# Changing a minibinder against a Butyricimonas LytR/AlgR regulator

The target is a LytR/AlgR family response regulator transcription factor from Butyricimonas, possibly a single domain of it.

Target sequence: MEKNARGGSAPVRPARRINRGLFILNGECRQRYLYVDILLVEASRSYCHVYLKDGTRLTVTSPLLALERKLPWRLFARVHQSYLVNLLHVDAFFGTSVVRVGGKLIPVSKPNRKELLEVFNILEDTSKRSAKEEDKE

Starting binder: SKSSAIEILARRLASLYEKGKKEGKSNAEIIKRANKLLRSKAKKLGLSDKEVKHLEKIIEAMIENGEFSFEKLKYIFKEVLKSR

Structure prediction before any mutation:
Amino acid sequence: MEKNARGGSAPVRPARRINRGLFILNGECRQRYLYVDILLVEASRSYCHVYLKDGTRLTVTSPLLALERKLPWRLFARVHQSYLVNLLHVDAFFGTSVVRVGGKLIPVSKPNRKELLEVFNILEDTSKRSAKEEDKE
Amino acid sequence: SKSSAIEILARRLASLYEKGKKEGKSNAEIIKRANKLLRSKAKKLGLSDKEVKHLEKIIEAMIENGEFSFEKLKYIFKEVLKSR
């Protein structure tokens, strides 16, 4: 718990936090969307589109940075100026420039490549090593 | 067919990139020319304005990252059209 209140005493116990999803206004109702069900967030000027596993697309009036700050950093990574992706739903890489997230191909900008690749357990490409070792023949 | 048209487009984009690199053009210049080619074929391929803008972002990332090749483009374009 972080104490940042002016003139107040520290709380005796931490606040209860249930961190399985994000509440987003949807009509008259602020509905919870579980992180596991969120594939990615796409920026569109002053709006964002939140893409869900079931194919639903939500439009929110928050900038991408606001969503990035509210979503768990361990699960959601900014891979492009326009995209925040759920790392649990990245299921393919095409080189280092494109990832697949829930069937959508998402560009990865140059500054974000290294950190993104370090997140995953990637089996090294032994075919290039085998080709180099054949030179010993 | 659309599969053949995609392959032709991927080949033309890869060729445009290689020619641009040989001519010493900047990545920005090559991206502009690649996007123009993509847009010229968008209607024939049945791509919406949204889909075109999305592919432009992918093309830009691939060119900036030095990973712009026929085989990667062919695969990526097929995946984009498959997800429709």

All structures were modelled, and the effects on binding were predicted from them rather than measured.

## Step 1: I58T + M62P

On this prediction, I58T + M62P would make binding much weaker than in the template (the best design so far), which was kept. Binder I58, in helix 3, had rested against target L105 and P107, while M62 only grazed the target. No reliable pose emerged. Threonine offers less hydrophobic surface and proline disrupts helices, so either could have been responsible.

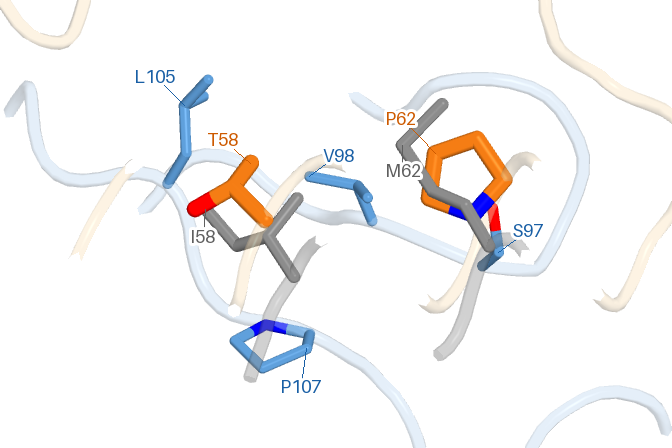
I58T + M62P near target S97, V98, L105 and P107, with old side chains gray, new ones orange and target residues blue. Dashes in these pictures mark polar contacts in a single prediction; only those that persist from model to model count as bonds in the text.

## Step 2: K50N + H54R

Computed against the template, K50N + H54R was positive for binding and was carried forward. In helix 3, N50 removed a positive charge near target R57, plausibly easing repulsion. R54 gave up histidine's hydrogen bonds to target Y83 and the L105 backbone and lay near the like-charged K104, so its contacts did not explain the gain. Binder K57 gained packing on target H80, while A61 lost its contact with P107.

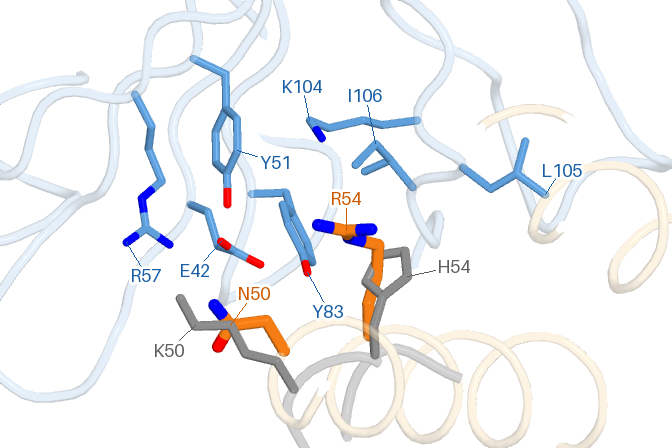
K50N + H54R near target R57, Y83, K104 and L105.

## Step 3: N65K + E67K

With N65K + E67K, predicted affinity fell sharply, and the template stood. Binder N65 had hydrogen-bonded to target S97 and the V108 backbone. E67, in the following loop, had bonded to the side chains and backbone of target T96 and S97. Lysine cannot accept hydrogen bonds as these residues can, which may explain why no dependable pose formed.

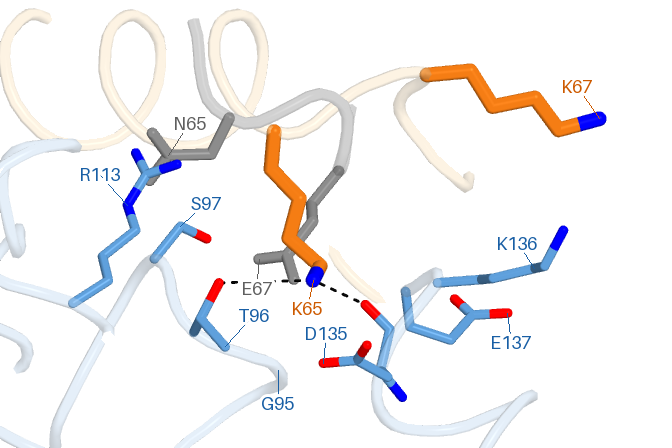
N65K + E67K near target G95, T96, S97 and R113.

## Step 4: K57Q + N65R

K57Q + N65R would, by prediction, weaken binding greatly and was dropped. Binder Q57 kept lysine's hydrogen bond to target S82 and added one to Y83. R65 traded the bonds to target S97 and V108 for one to T96 and brought positive charge near R113, making it the likelier culprit. Binder E79 also lost its packing on target F94.

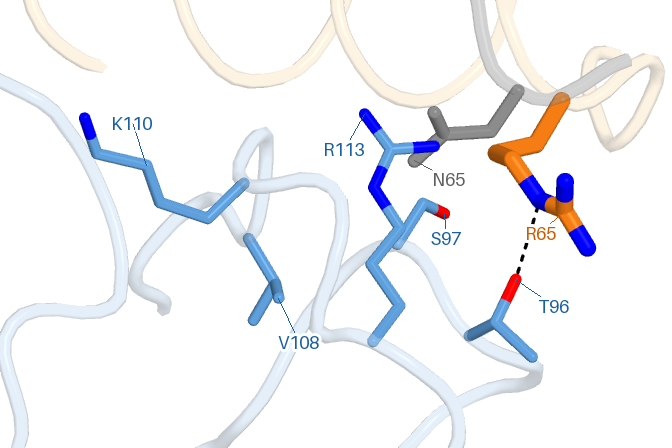
N65R near target T96, S97, V108 and R113.

## Step 5: I58M + E79K

The computed outcome for I58M + E79K was strongly negative for binding, so the template remained. Binder I58 had packed against target V98, L105 and P107, while E79, in helix 4, formed a salt bridge with target R100. The variant's pose was uncertain. Methionine is still hydrophobic, so the charge reversal beside R100 seemed the more damaging change.

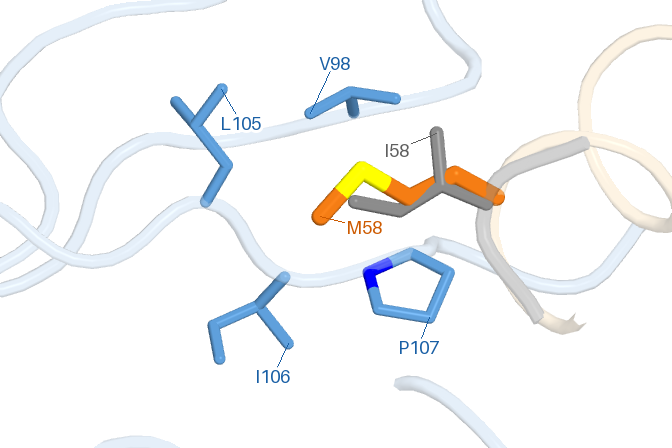
I58M near target V98, L105 and P107.

## Step 6: R54F + N65I

R54F + N65I lowered predicted affinity steeply and was discarded. Binder R54 had lain near target K104, and N65 had hydrogen-bonded to S97 and V108. Both replacements were nonpolar, and the binder could not be placed reliably. Lost hydrogen bonding or a poor fit of branched isoleucine may have contributed.

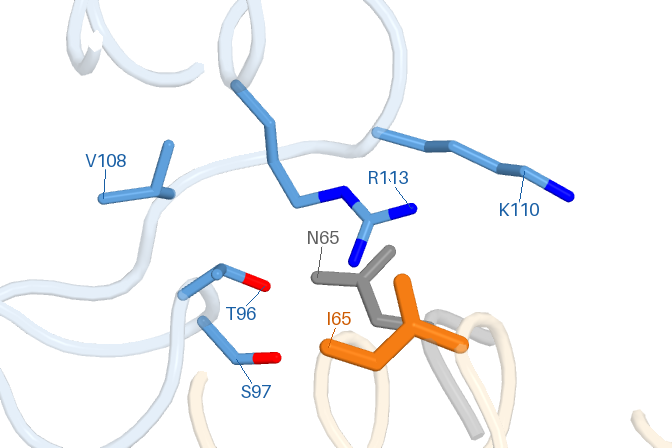
N65I, laid onto the template's pose, near target S97, V108 and R113.

## Step 7: E64R + E67M

On this prediction, E64R + E67M would make binding far weaker; neither change was kept. Binder E64 had only brushed target K110, but arginine would bring a like charge toward it. Methionine removed the carboxylate through which binder E67 held target T96 and S97. No trustworthy pose was available to tell these effects apart.

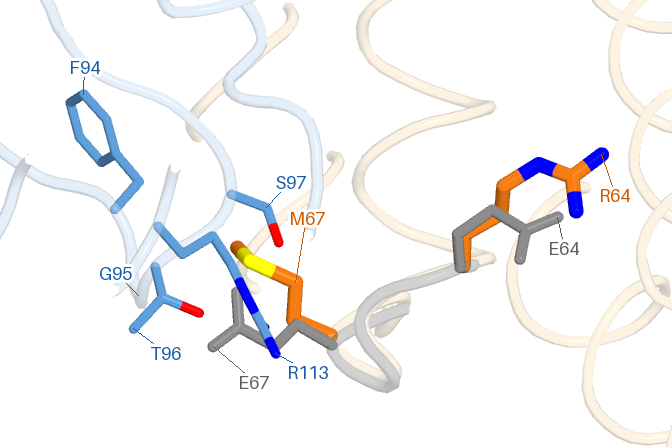
E64R + E67M near target G95, T96, S97 and R113.

## Step 8: K57T + E67R

Against the template, K57T + E67R was computed to be very unfavorable and was rejected, with no settled pose. Threonine probably lacked the reach of binder K57 toward target H80, S82 and P107. Arginine at 67 put a hydrogen-bond donor where glutamate had served as an acceptor for target T96 and S97.

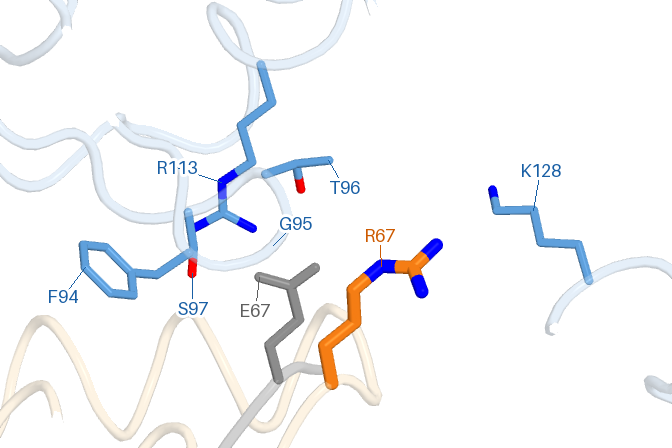
E67R near target G95, T96 and S97.

## Step 9: E64D + N65F + K72L

Through E64D + N65F + K72L, predicted affinity rose, giving a new template. Binder D64 made a backbone hydrogen bond with target K110. F65 gave up asparagine's hydrogen bonds but lay broadly across target T96, S97, V108, S109, K110 and R113. In helix 4, L72 packed against target F94, where lysine had only skimmed G95. Added nonpolar contact may have helped, though no change was tested alone.

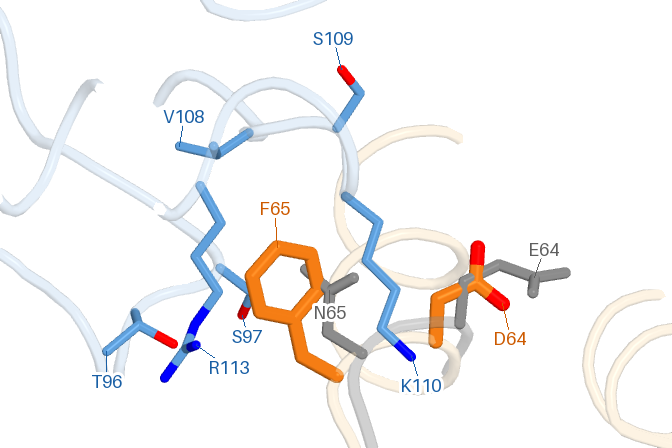
E64D + N65F near target T96, S97, V108, K110 and R113.

## Step 10: I58E + D64K

I58E + D64K would be expected to weaken binding severely, and the template was retained. Glutamate placed a charge where binder I58 had met the hydrophobic target residues V98, L105 and P107, probably a costly burial. Lysine at 64 added positive charge near target K110. The resulting pose was unreliable.

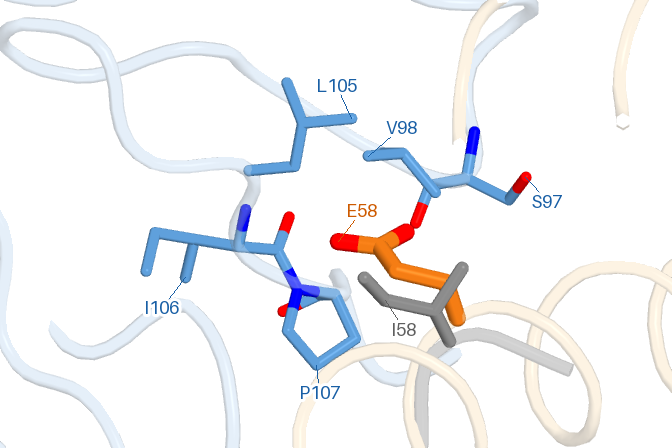
I58E, laid onto the template's pose, near target V98, L105 and P107.

## Step 11: I58M + D64E + F65N

The computed outcome of I58M + D64E + F65N was roughly flat for binding, leaving the template in place. Binder M58 kept isoleucine's three packing partners, which pointed further toward E79K in step 5. E64 lost the bond to target K110, while N65 regained its bonds to S97 and V108. L72 also reached target G95. Undoing two changes from step 9 cost little, hinting that L72 mattered, although M58 may have compensated.

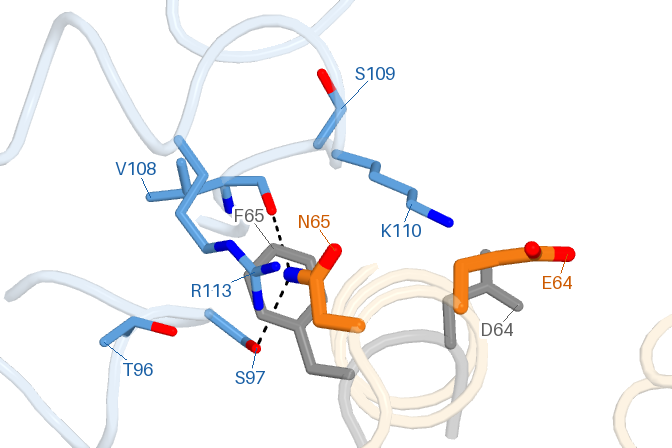
D64E + F65N near target S97, V108, K110 and R113.

## Step 12: M62T + D64K + E67P

With M62T + D64K + E67P, modelled affinity dropped heavily, and the variant was set aside. Binder M62 had made little target contact, but D64 had bonded to target K110 and E67 to T96 and S97. Proline cannot supply glutamate's side-chain bonds and restricts the loop, which, with the charge reversal at 64, could explain the lack of a clear pose.

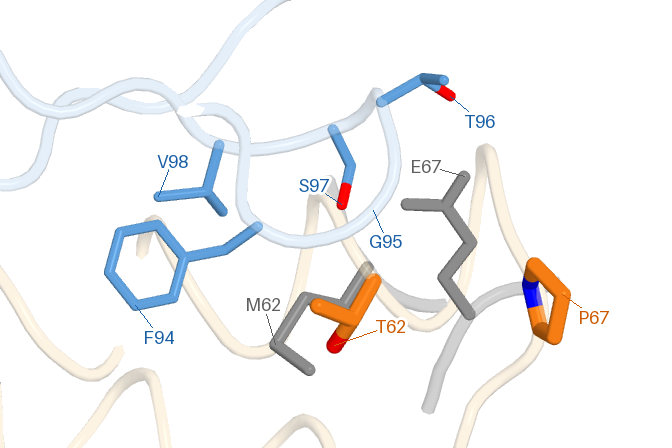
M62T + E67P, laid onto the template's pose, near target T96, S97 and V98.

## Step 13: K57R + A61G

By this prediction, K57R + A61G would make binding much weaker, so it was not adopted. Binder R57 stayed against target H80 and added a hydrogen bond to Y83. A61, which touched target P107 in this template, lost that contact as glycine. Removing the methyl group and loosening helix 3 may have outweighed the new bond.

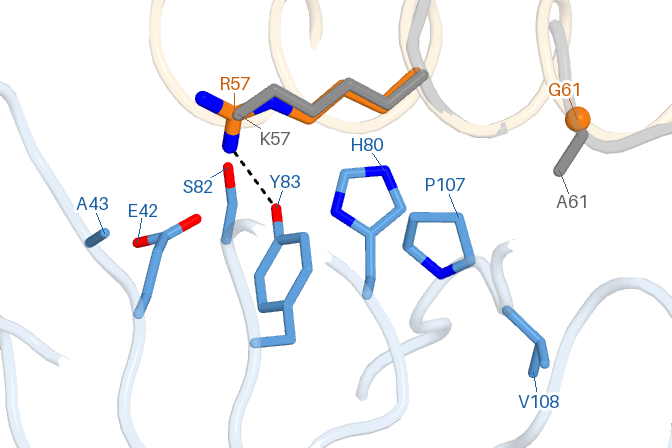
K57R + A61G near target H80, Y83 and P107.

## Step 14: R54Q + D64S + I76M

Compared with the template, R54Q + D64S + I76M was computed as strongly negative and went no further. Binder Q54 and S64 kept the template's backbone-mediated bonds to target L105 and K110, and M76 still met F94, V98 and L105. These contacts explained little. However, binder I58 lost its packing on target V98 and P107, suggesting a shift in the hydrophobic center of the interface.

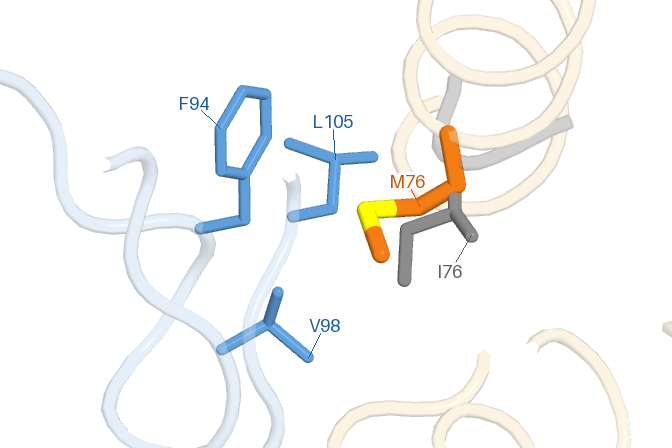
I76M near target F94, V98 and L105.

## Step 15: A61I + L72M + E79P

A61I + L72M + E79P cut predicted affinity sharply, and the template held. Isoleucine may have been too large for the space between binder A61 and target P107. Methionine replaced the leucine resting on target F94, while proline removed the salt bridge to R100 and probably distorted helix 4. No credible pose emerged.

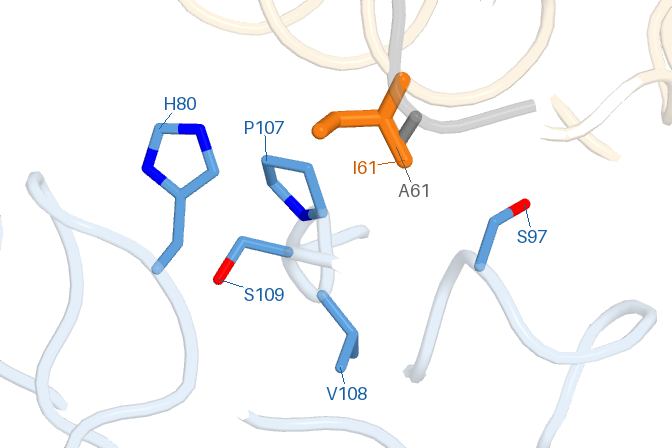
A61I near target H80, S97, P107 and V108.

## Step 16: F65H + Y75R

On this prediction, F65H + Y75R would make binding stronger, and the variant became the template. Binder H65 kept most of phenylalanine's packing and added hydrogen bonds to target T96 and the V108 backbone. A polar ring plausibly suited this polar pocket. R75, in helix 4, packed on target F94 as tyrosine had, despite lying near the like-charged R100. Their separate contributions remained unknown.

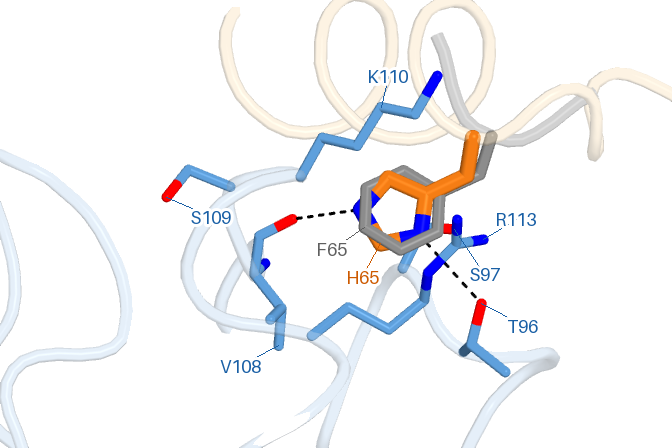
F65H near target T96, S97, V108, K110 and R113.

## Step 17: A61F + E67N

The computed result for A61F + E67N was decidedly negative for binding, and the template was unchanged. Phenylalanine probably crowded the spot where binder A61 met target P107. Asparagine, shorter than glutamate and uncharged, may have failed to hold target T96 and S97. The pose was too uncertain to confirm either idea.

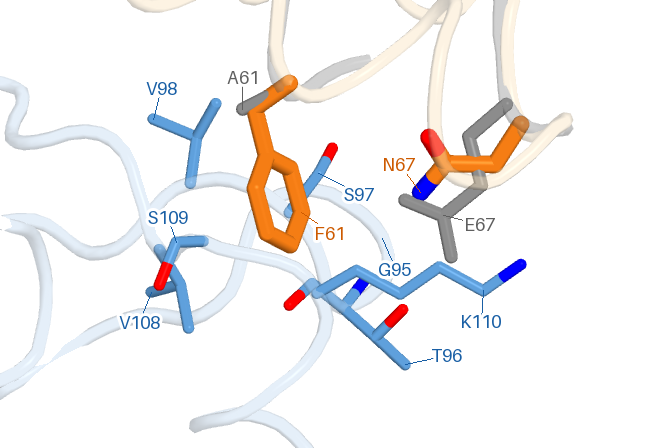
A61F + E67N, laid onto the template's pose, near target T96, S97 and V108.

## Step 18: K57G + A61S + E79R

Through K57G + A61S + E79R, predicted affinity fell a long way, and the changes were dropped. Binder G57 lost nearly all contact with target H80 and P107. S61 exchanged P107 packing for hydrogen bonds to the target backbone at S97 and V108. R79 turned the salt bridge with target R100 into a like-charge pairing, and binder R75 lost contact with F94. The new bonds apparently could not offset these losses.

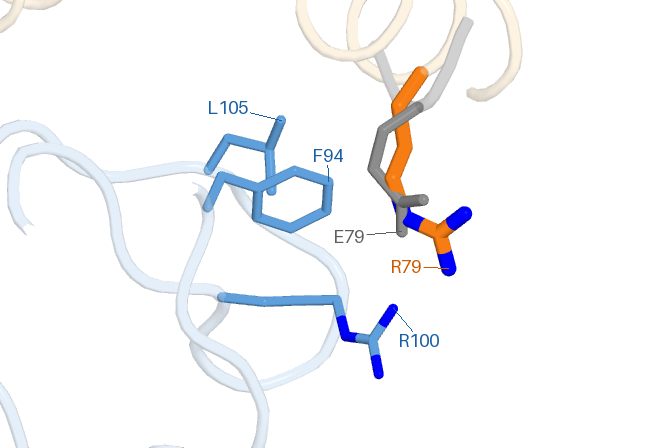
E79R near target F94, R100 and L105.

## Step 19: A61L + H65T + E67N

A61L + H65T + E67N would, as predicted, leave binding far weaker, so the template stayed. Leucine added bulk at binder position 61 near target P107, threonine removed the ring lying between target T96 and R113, and asparagine replaced the glutamate bonded to T96 and S97. Any of these could have prevented a well-defined pose.

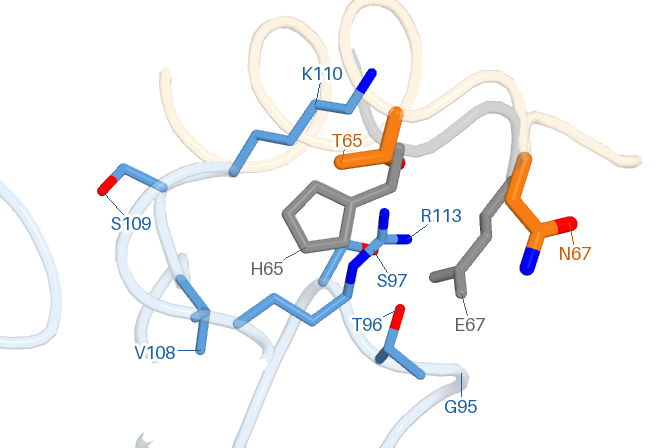
H65T + E67N, laid onto the template's pose, near target T96, S97, V108 and R113.

## The best design and what the target wants

The best design came from step 16 and carried K50N + H54R + E64D + N65H + K72L + Y75R. It was predicted to bind far better than the start, with a confidently modelled interface.

Final binder: SKSSAIEILARRLASLYEKGKKEGKSNAEIIKRANKLLRSKAKKLGLSDNEVKRLEKIIEAMIDHGEFSFELLKRIFKEVLKSR

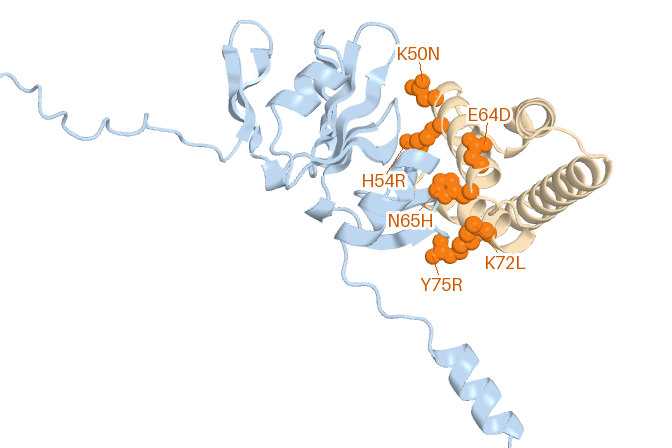
The final complex, with the target pale blue, the binder pale orange and side chains that differ from the start as orange spheres.

The predictions favored hydrophobic side chains against the target's strand residues F94, V98, L105 and P107. Binder I58, L72, I76 and V80 supplied them, with methionine tolerated at 58 in one combination. Alanine suited the apparently tight space at 61, and lysine at 57 reached target H80.

Along the target's polar edge, they favored glutamate at binder position 67 to bond with T96 and S97, and histidine at 65 to combine packing with hydrogen bonding, though phenylalanine and asparagine also served. Acidic residues were preferred at binder 64, near target K110, and at 79, opposite R100.

Because changes always came in groups, the warnings are inferences. The predictions argued against replacing E67, putting positive charge at binder positions 64, 65 or 79, making 58 polar, enlarging 61, or placing proline or glycine in the contacting helices. Positive charge was not excluded everywhere, since the best design carried arginine at both 54 and 75.